The target is Cmr5, a CRISPR type III-B/RAMP module-associated protein from the TACK group: MPQMIEEKDILDLAARIAVQARIDGVERSQMENLLASVETSSDPKMSPYFVTLYAYSRVGRKEMGEKTAALIHEAMNKLYEAGCEREEVRKLLGLAKWVYESFEEKELKEEKEGKEELTKVLREIINDVLKRRKTDTRNLTFRDTLEIIRAFREKASKLKSKG

The starting binder is a 123-residue nanobody: QVQLVESGGGLVQAGGSLRLSCAASGRTSSLKVMGWFRQAPGKERESVAAISLSRGATHYADSVKGRFTISRDNSKNTVYLQMNSLKPEDTAVYYCAAKEKVLGVGPEDFDYWGQGTQVTVSS

Folding the sequences together gives this model.
């Protein structure tokens, strides 16, 4: 029997997608296109299917990681089964974009070495949190993700001060 | 607007069963979720169960899981609450409620309310 979804569940799903997208190296433009795909269908009930199709269409083009696409597919299935439509899909993907963007630092991103160091630092923080929680991205909570964000902001701040 | 009318309440011995019904009328096409709340004297109104009118996804309070079942007919205008293995602590006024948005199961999330039906479970 499918269960109804609450806002807390949407936050968790959004966080999982965003964190996995960073692990898989999904570019910001693809996160933007993913959100835009919500609007493709004229029928709001079909948004989960169009988003899922968009995500998989990017896997073979190496623009969307397989694990990221699988999490998107899982999230869209959960929304669909709960009776969610375009509005809830848009909320989830908008939140995923915000979480994804929380792992950026403009001053460091503009330099190749700074971008590479930020990516390395983020992956280390994610791996540490997942190990301590004895979990993986598929079971990550939004609360765990806030810990990742805070740790990332601290490290990014220190890297700026050394530049 | 939307009107909700409950029926099926009453007095029952502990261990017994009751089936509540809620019929929705008026501008019902925008409704996405219907559910049941209850309020015992001196307590806050609490969620009991809810069901999505589109695909039948459900929510149950922990205190009623396994004992209560929410369902709907094919028309989506009537929902039922089958209450089995009733306990004295289930005694309350039961309210039908409905809303036009999918998310949320708390009383603050619901737009329309019935007048309530008394359920009394004697020990």
């Amino acid at each position: 029997m499918p269960q109804m979804i609450e806002e807390k569940d949407i936050l968790d799903l959004a966080a999982r997608i965003a964190v996995q997208a960073r692990i898989d190296g999904v570019e910001r433009s693809q996160m933007e296109n993913l959100l835009a795909s919500v609007e493709t269908s004229s029928d709001p009930k079909m948004s989960p299917y169009f988003v899922t199709l968009y995500a998989y269409s990017r896997v073979g083009r190496k623009e969307m990681g397989e694990k990221t696409a699988a999490l998107i597919h899982e999230a869209m299935n959960k929304l669909y089964e709960a009776g969610c439509e375009r509005e809830e899909v848009r909320k989830l993907l908008g939140l995923a974009k915000w979480v994804y963007e929380s792992f950026e630092e403009k001053e460091l991103k503009e330099e190749k070495e700074g971008k590479e160091e930020l990516t390395k630092v983020l992956r280390e923080i994610i791996n540490d949190v997942l190990k301590r929680r004895k979990t993986d991205t598929r079971n990550l909570t939004f609360r765990d993700t806030l810990e990742i964000i805070r740790a990332f902001r601290e490290k990014a701040s220190k890297l700026k001060s050394k530049g | 607007q939307v009107q909700l009318v409950e029926s099926g309440g009453g007095l029952v011995q502990a261990g017994g069963s009751l089936r509540l019904s809620c019929a929705a009328s008026g501008r019902t096409s925008s409704l996405k979720v219907m559910g049941w709340f209850r309020q015992a004297p001196g307590k806050e109104r609490e969620s009991v169960a809810a069901i999505s009118l589109s695909r039948g996804a459900t929510h149950y309070a922990d205190s009623v899981k396994g004992r209560f079942t929410i369902s709907r007919d094919n028309s989506k205008n009537t929902v039922y609450l089958q209450m089995n293995s009733l306990k004295p602590e289930d005694t309350a006024v039961y309210y039908c409620a409905a809303k036009e948005k999918v998310l949320g199961v708390g009383p603050e999330d619901f737009d329309y309310w019935g007048q309530g039906t008394q359920v009394t479970v004697s020990s």

The site joins two stretches of the target. One is the N-terminal loop, M1 to E6, with helix residues E7 and I10. The other runs from Y80, E81 and A82 at the end of a helix, through the G83–C84–E85 loop, to E87, E88 and K91 in the next. Numbering is sequential along each chain, with no antibody scheme applied. Nobody has measured binding here; every structure and outcome is a computed prediction.

The first design combines V102Y and L103F in CDR3. According to the prediction, the pair makes the binder better at holding the target. V102 rests on the target's G83, C84 and E88; tyrosine keeps these, reaches M4, and hydrogen-bonds to the backbone of I5 and A82, tying the two stretches together. F103 adds the target's E6, E7 and K91 to leucine's contacts with I5, I10 and E88. Either edit could be responsible, and both enter the baseline, the best design so far.

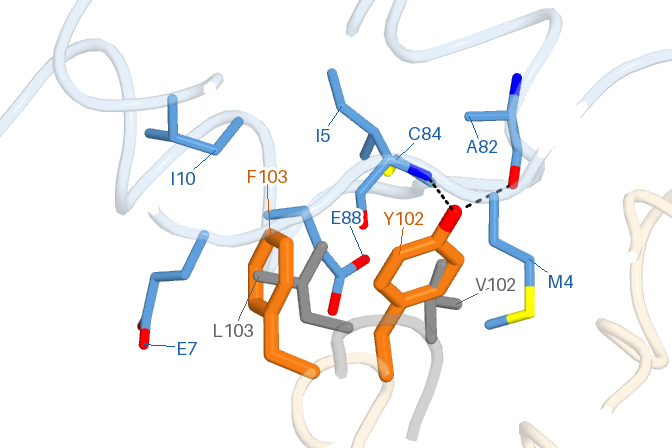
V102Y and L103F, with old side chains in gray, new ones in orange, and target residues including I5, I10, A82 and E88 in blue. Here and below, any dashes link polar atoms that lie close in one sampled model; the text follows the consensus of the predictions, so the two can differ.

For R55H with T58L, both in CDR2, we'd expect binding to be much weaker than the baseline's. R55 hydrogen-bonds to the target's Y80, including its backbone, and forms a salt bridge with E81. Histidine, shorter and mostly uncharged, merely packs against Y80 and G83. L58 preserves threonine's main-chain hydrogen bonds to the target's P2 and M4, so I suspect position 55, though the edits aren't separated.

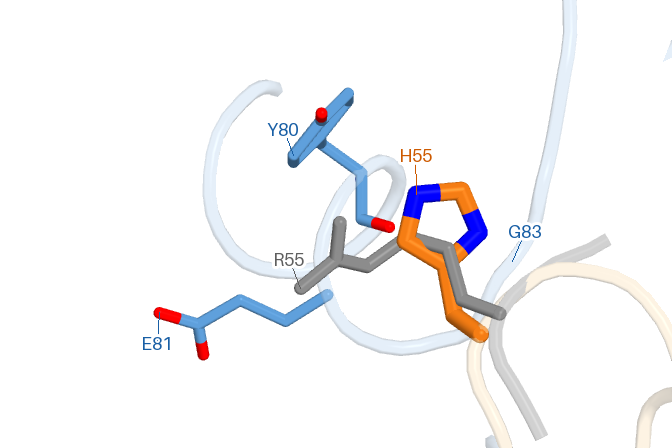
R55H beside target residues Y80, E81 and G83.

The variant with K32R in CDR1 and S52V in CDR2 is predicted to gain affinity. Lysine already pairs with the target's E87 and E88; arginine's broader guanidinium also engages E85 and hydrogen-bonds to the G83 backbone. Valine packs against the target's M4 and G83, which serine only grazes. Both changes make chemical sense, and they go forward together.

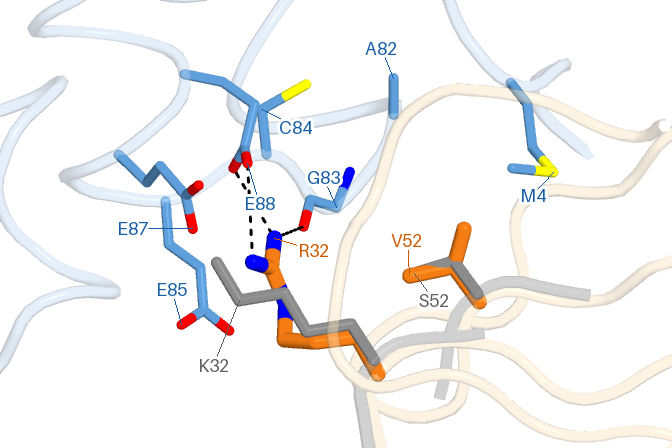
K32R and S52V with target residues M4, G83, E85, E87 and E88.

Pairing A50L in CDR2 with F103Y makes the binder far worse at holding the target, according to the prediction. A50 just brushes the target's M4, and F103 lies across I5, I10 and their neighbors. The variant has no reliable docked position, so there are no new contacts to explain the drop. Crowding at 50 and an awkward hydroxyl at 103 are both possibilities.

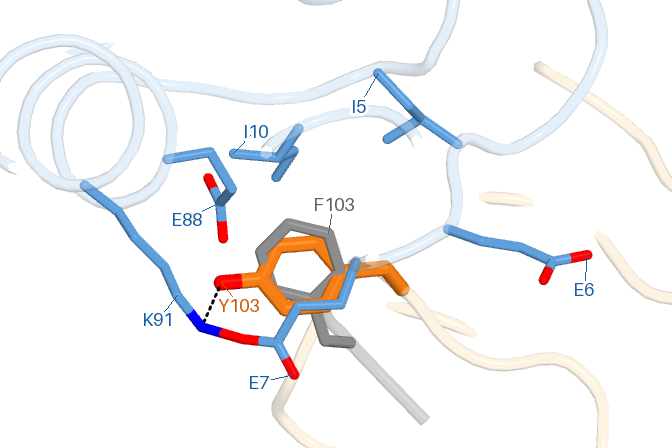
F103Y with target residues including I5, I10, E88 and K91.

With F103L alone, restoring the original leucine, we'd expect stronger binding than the baseline's. Leucine touches the target's E6, I10 and K91 but gives up I5, E7 and E88. Elsewhere, the binder's V105 comes onto M4, while R32 loses its salt bridge to E85. The contacts don't readily explain the gain, although a smaller side chain may let CDR3 settle better. This becomes the baseline.

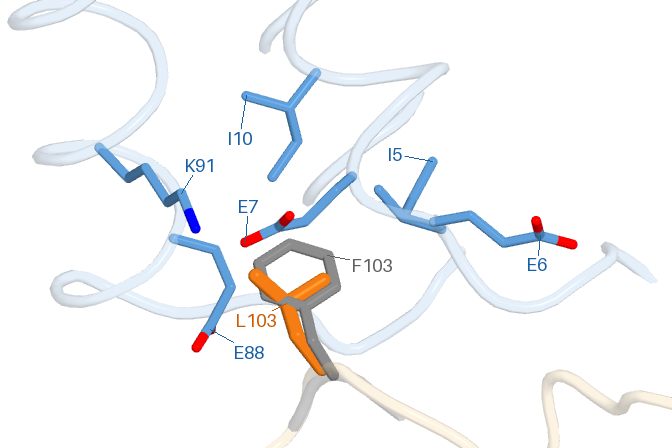
F103L with target residues including E6, I10 and K91.

The Y102R, L103Y variant is predicted to lose a great deal of affinity. R102 forms salt bridges with the target's E85, E87 and E88, but abandons tyrosine's hydrogen bonds to the I5 and A82 backbone. Y103 spreads further than leucine and hydrogen-bonds to the target's K91. Meanwhile the binder's R32 lets go of G83 and E88, so the two arginines may be competing for one acidic patch.

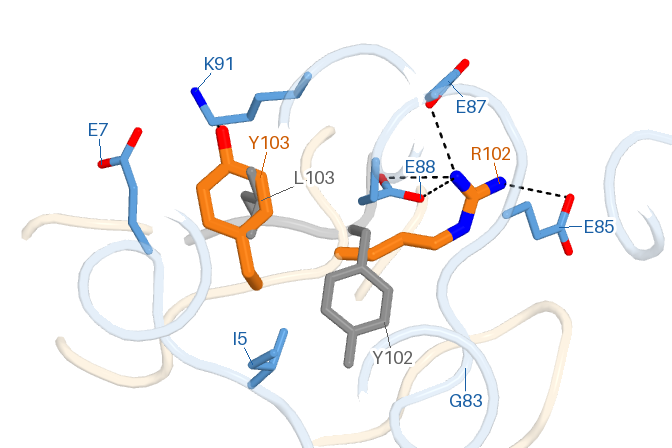
Y102R and L103Y with target residues including I5, E85, E87, E88 and K91.

By the model's account, Y102L leaves the binder worse at holding the target. Leucine still packs on the target's C84 and E88, but no longer reaches I5, A82 or G83, and its side chain cannot hydrogen-bond. With only this position changed, we can infer that greasy bulk is no substitute for tyrosine's length and hydroxyl. The baseline keeps Y102.

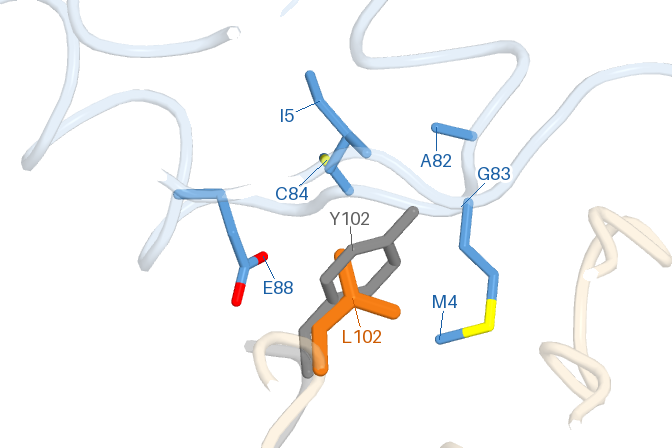
Y102L with target residues including I5, A82, C84 and E88.

For V52E with Y102R, we'd expect binding to fall far below the baseline's. Glutamate leaves the target's M4 for A82 and G83, bringing negative charge to an already acidic surface. R102 pairs with the target's E85 and E88 and bonds to the G83 backbone, while the binder's R32 loses its hold on those same residues. Arginine at 102 seems to take over existing interactions at the cost of tyrosine's, though E52 may share the blame.

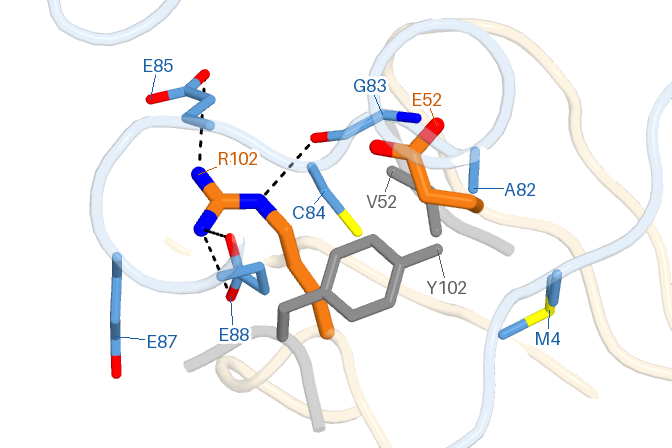
V52E and Y102R with target residues including M4, G83, E85 and E88.

Combining R32Y and Y102G is predicted to cost much of the affinity. Y32 hydrogen-bonds to the target's A82 backbone, but arginine's bond to G83 and salt bridge to E88 are gone. Glycine makes no lasting contact where tyrosine spanned the site, and may also loosen CDR3. Consistent with that, the binder's K101 and L103 lose the target's E87 and K91, respectively.

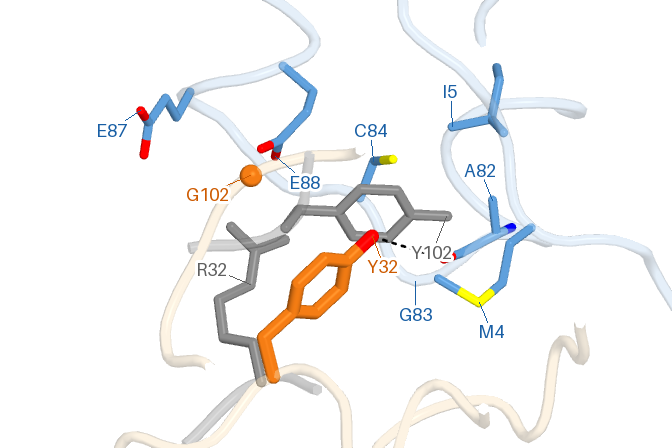
R32Y and Y102G with target residues including I5, A82, G83 and E88.

The prediction has V52W with L103Y making the binder far worse at holding the target. In the baseline, V52 sits against the target's M4 and G83, and L103 against E6, I10 and K91. With both enlarged, the model cannot place the nanobody with any confidence. Too much bulk is a reasonable guess, but I have no contacts to test it against.

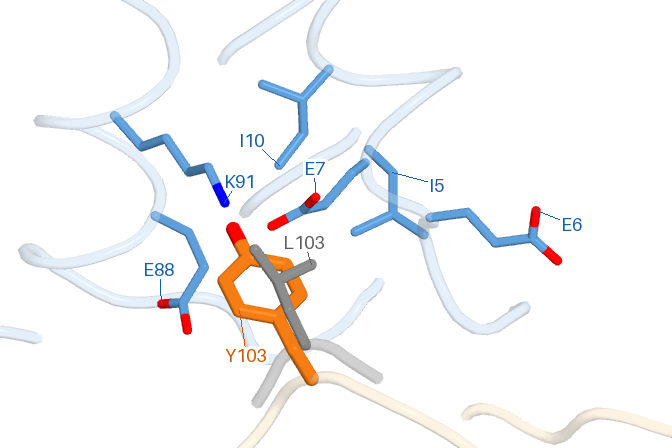
L103Y with target residues including E6, I10 and K91.

For S54R in CDR2 together with Y102A, we'd expect much weaker binding than the baseline's. S54 scarcely meets the target's G83, and arginine reaches instead to K45, a like-charged residue outside the main site. Alanine retains only C84 from tyrosine's footprint. Since even leucine falls short at 102, losing the ring and hydroxyl probably explains much of this.

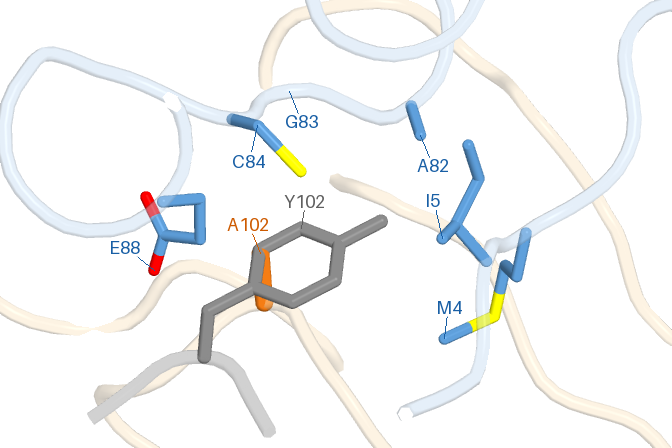
Y102A with target residues including I5, A82, C84 and E88.

The R55T variant is predicted to lose affinity sharply. Threonine packs on the target's E81 and hydrogen-bonds to its backbone, but loses the salt bridge and all of arginine's contact with Y80. The binder's R32 also slips off G83, E85 and E88. This single edit suggests that the long, charged side chain at 55 steadies the wider interface, which fits the histidine result too.

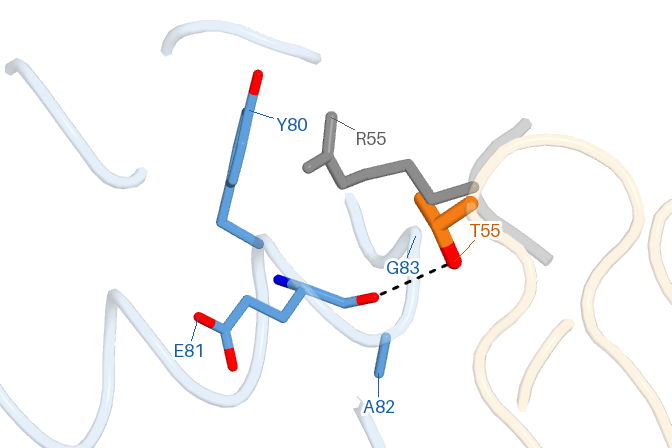
R55T with target residues Y80, E81, A82 and G83.

According to the prediction, T58L with the CDR3 edit K101N makes the binder far worse at holding the target. T58 pairs main chain to main chain with the target's P2 and M4, and K101 forms a salt bridge with E87. No trustworthy arrangement emerges for the variant. Asparagine cannot supply that charge, and leucine kept the main-chain pairing earlier, so K101N is my tentative suspect.

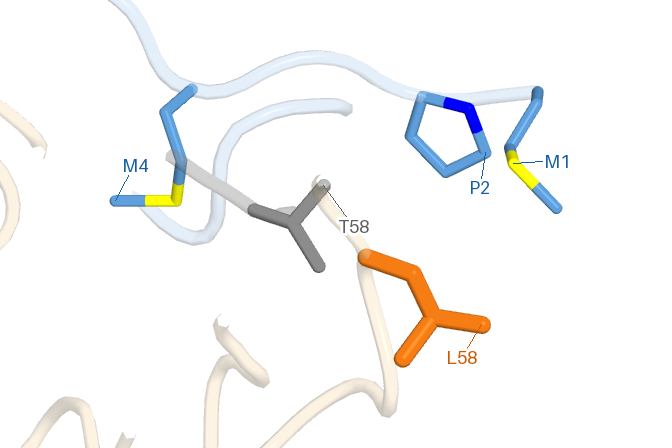
T58L beside target residues M1, P2 and M4.

For S54N with L103F, we'd expect binding about on par with the baseline's. Asparagine improves on serine's glancing contact, hydrogen-bonding to the target's E85 and the G83 backbone. Phenylalanine picks up the target's I5, E7 and E88 but leaves K91. Since leucine beat phenylalanine in the direct comparison, a gain at 54 may be offsetting a loss at 103. Neither edit is carried forward.

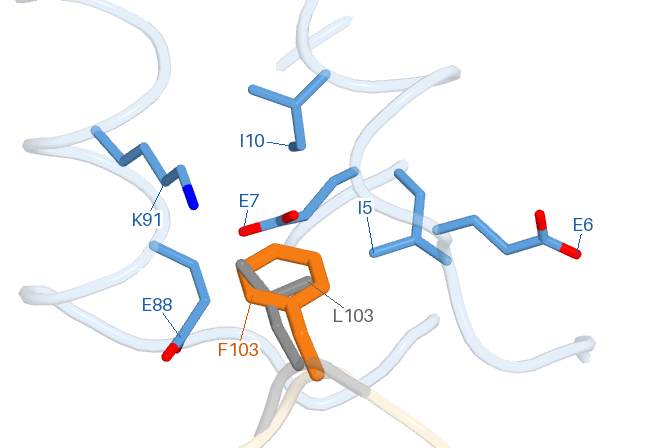
L103F with target residues including I5, E7, I10 and E88.

The R32L variant is expected to lose affinity. Leucine only skims the target's E85, where arginine packs against it, hydrogen-bonds to the G83 backbone and pairs with E88. The binder's V105 also comes off M4. A nonpolar side chain apparently has little to offer this acidic patch, and R32 stays.

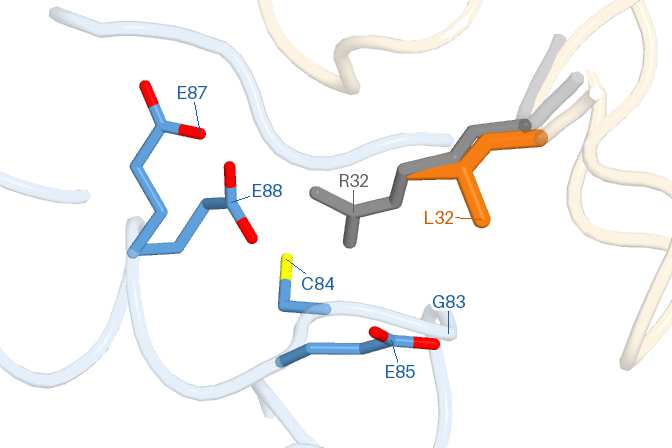
R32L with target residues including G83, E85 and E88.

On its own, the model says, V52W makes the binder worse at holding the target. Tryptophan keeps valine's contact with the target's M4 but loses G83. Around it, the binder's V33 leaves M4, A57 leaves A82, and T58 loses its main-chain bond to P2, as though the ring were wedging the surfaces apart. The drop is milder than with L103Y included, which implicates that tyrosine as well.

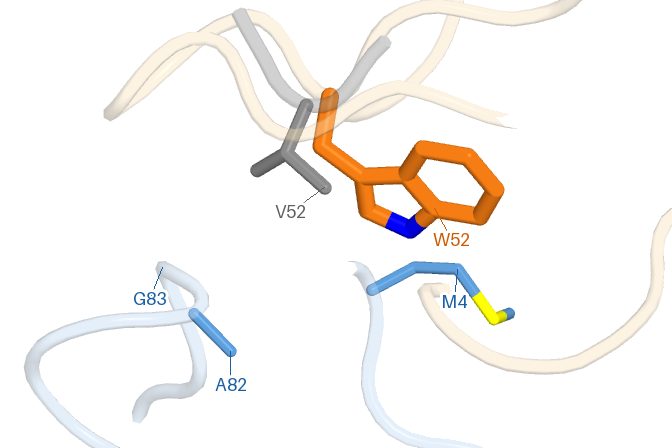
V52W with target residues M4, A82 and G83.

The best design overall is the baseline reached with F103L, which differs from the start by K32R, S52V and V102Y. It is predicted to bind far better than the starting nanobody, with a confidently modelled interface: QVQLVESGGGLVQAGGSLRLSCAASGRTSSLRVMGWFRQAPGKERESVAAIVLSRGATHYADSVKGRFTISRDNSKNTVYLQMNSLKPEDTAVYYCAAKEKYLGVGPEDFDYWGQGTQVTVSS

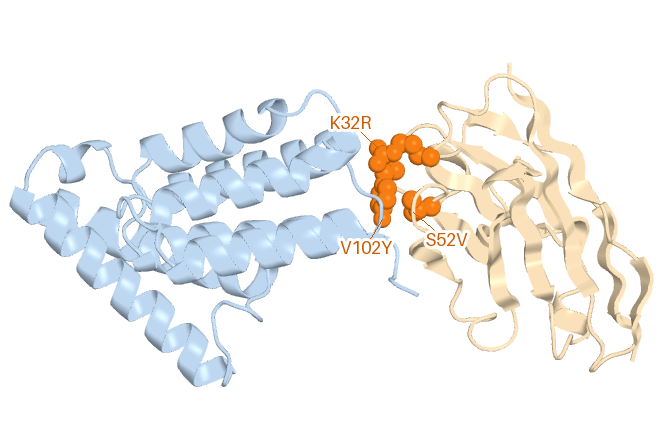
The final complex, with the target in pale blue, the binder in pale orange, and the side chains changed by K32R, S52V and V102Y as orange spheres.

What the predictions favor against this target is a binder that grips the N-terminal loop and the Y80–K91 stretch together. Tyrosine at binder position 102 links them through the backbone of I5 and A82, and no design that replaces it does as well. Long, positive side chains suit the target's glutamates: R55 at Y80 and E81, R32 at G83, E85 and E88, and probably K101 at E87, though that one is never changed alone. The target's M4 wants close packing, supplied by the binder's V33, V52, A57, H59 and V105, alongside the main-chain pairing from T58. Modest aliphatic residues are preferred to aromatics at 52 and at 103, where leucine meets the target's I10.

The predictions argue against shortening R55, making position 32 nonpolar, or putting a bulky ring at 52. Tyrosine at 103, glutamate at 52 and arginine at 102 also look unfavorable, though each appears only alongside another edit. Extra contacts are no guarantee of better predicted binding, particularly when they displace the ones a neighbor already makes.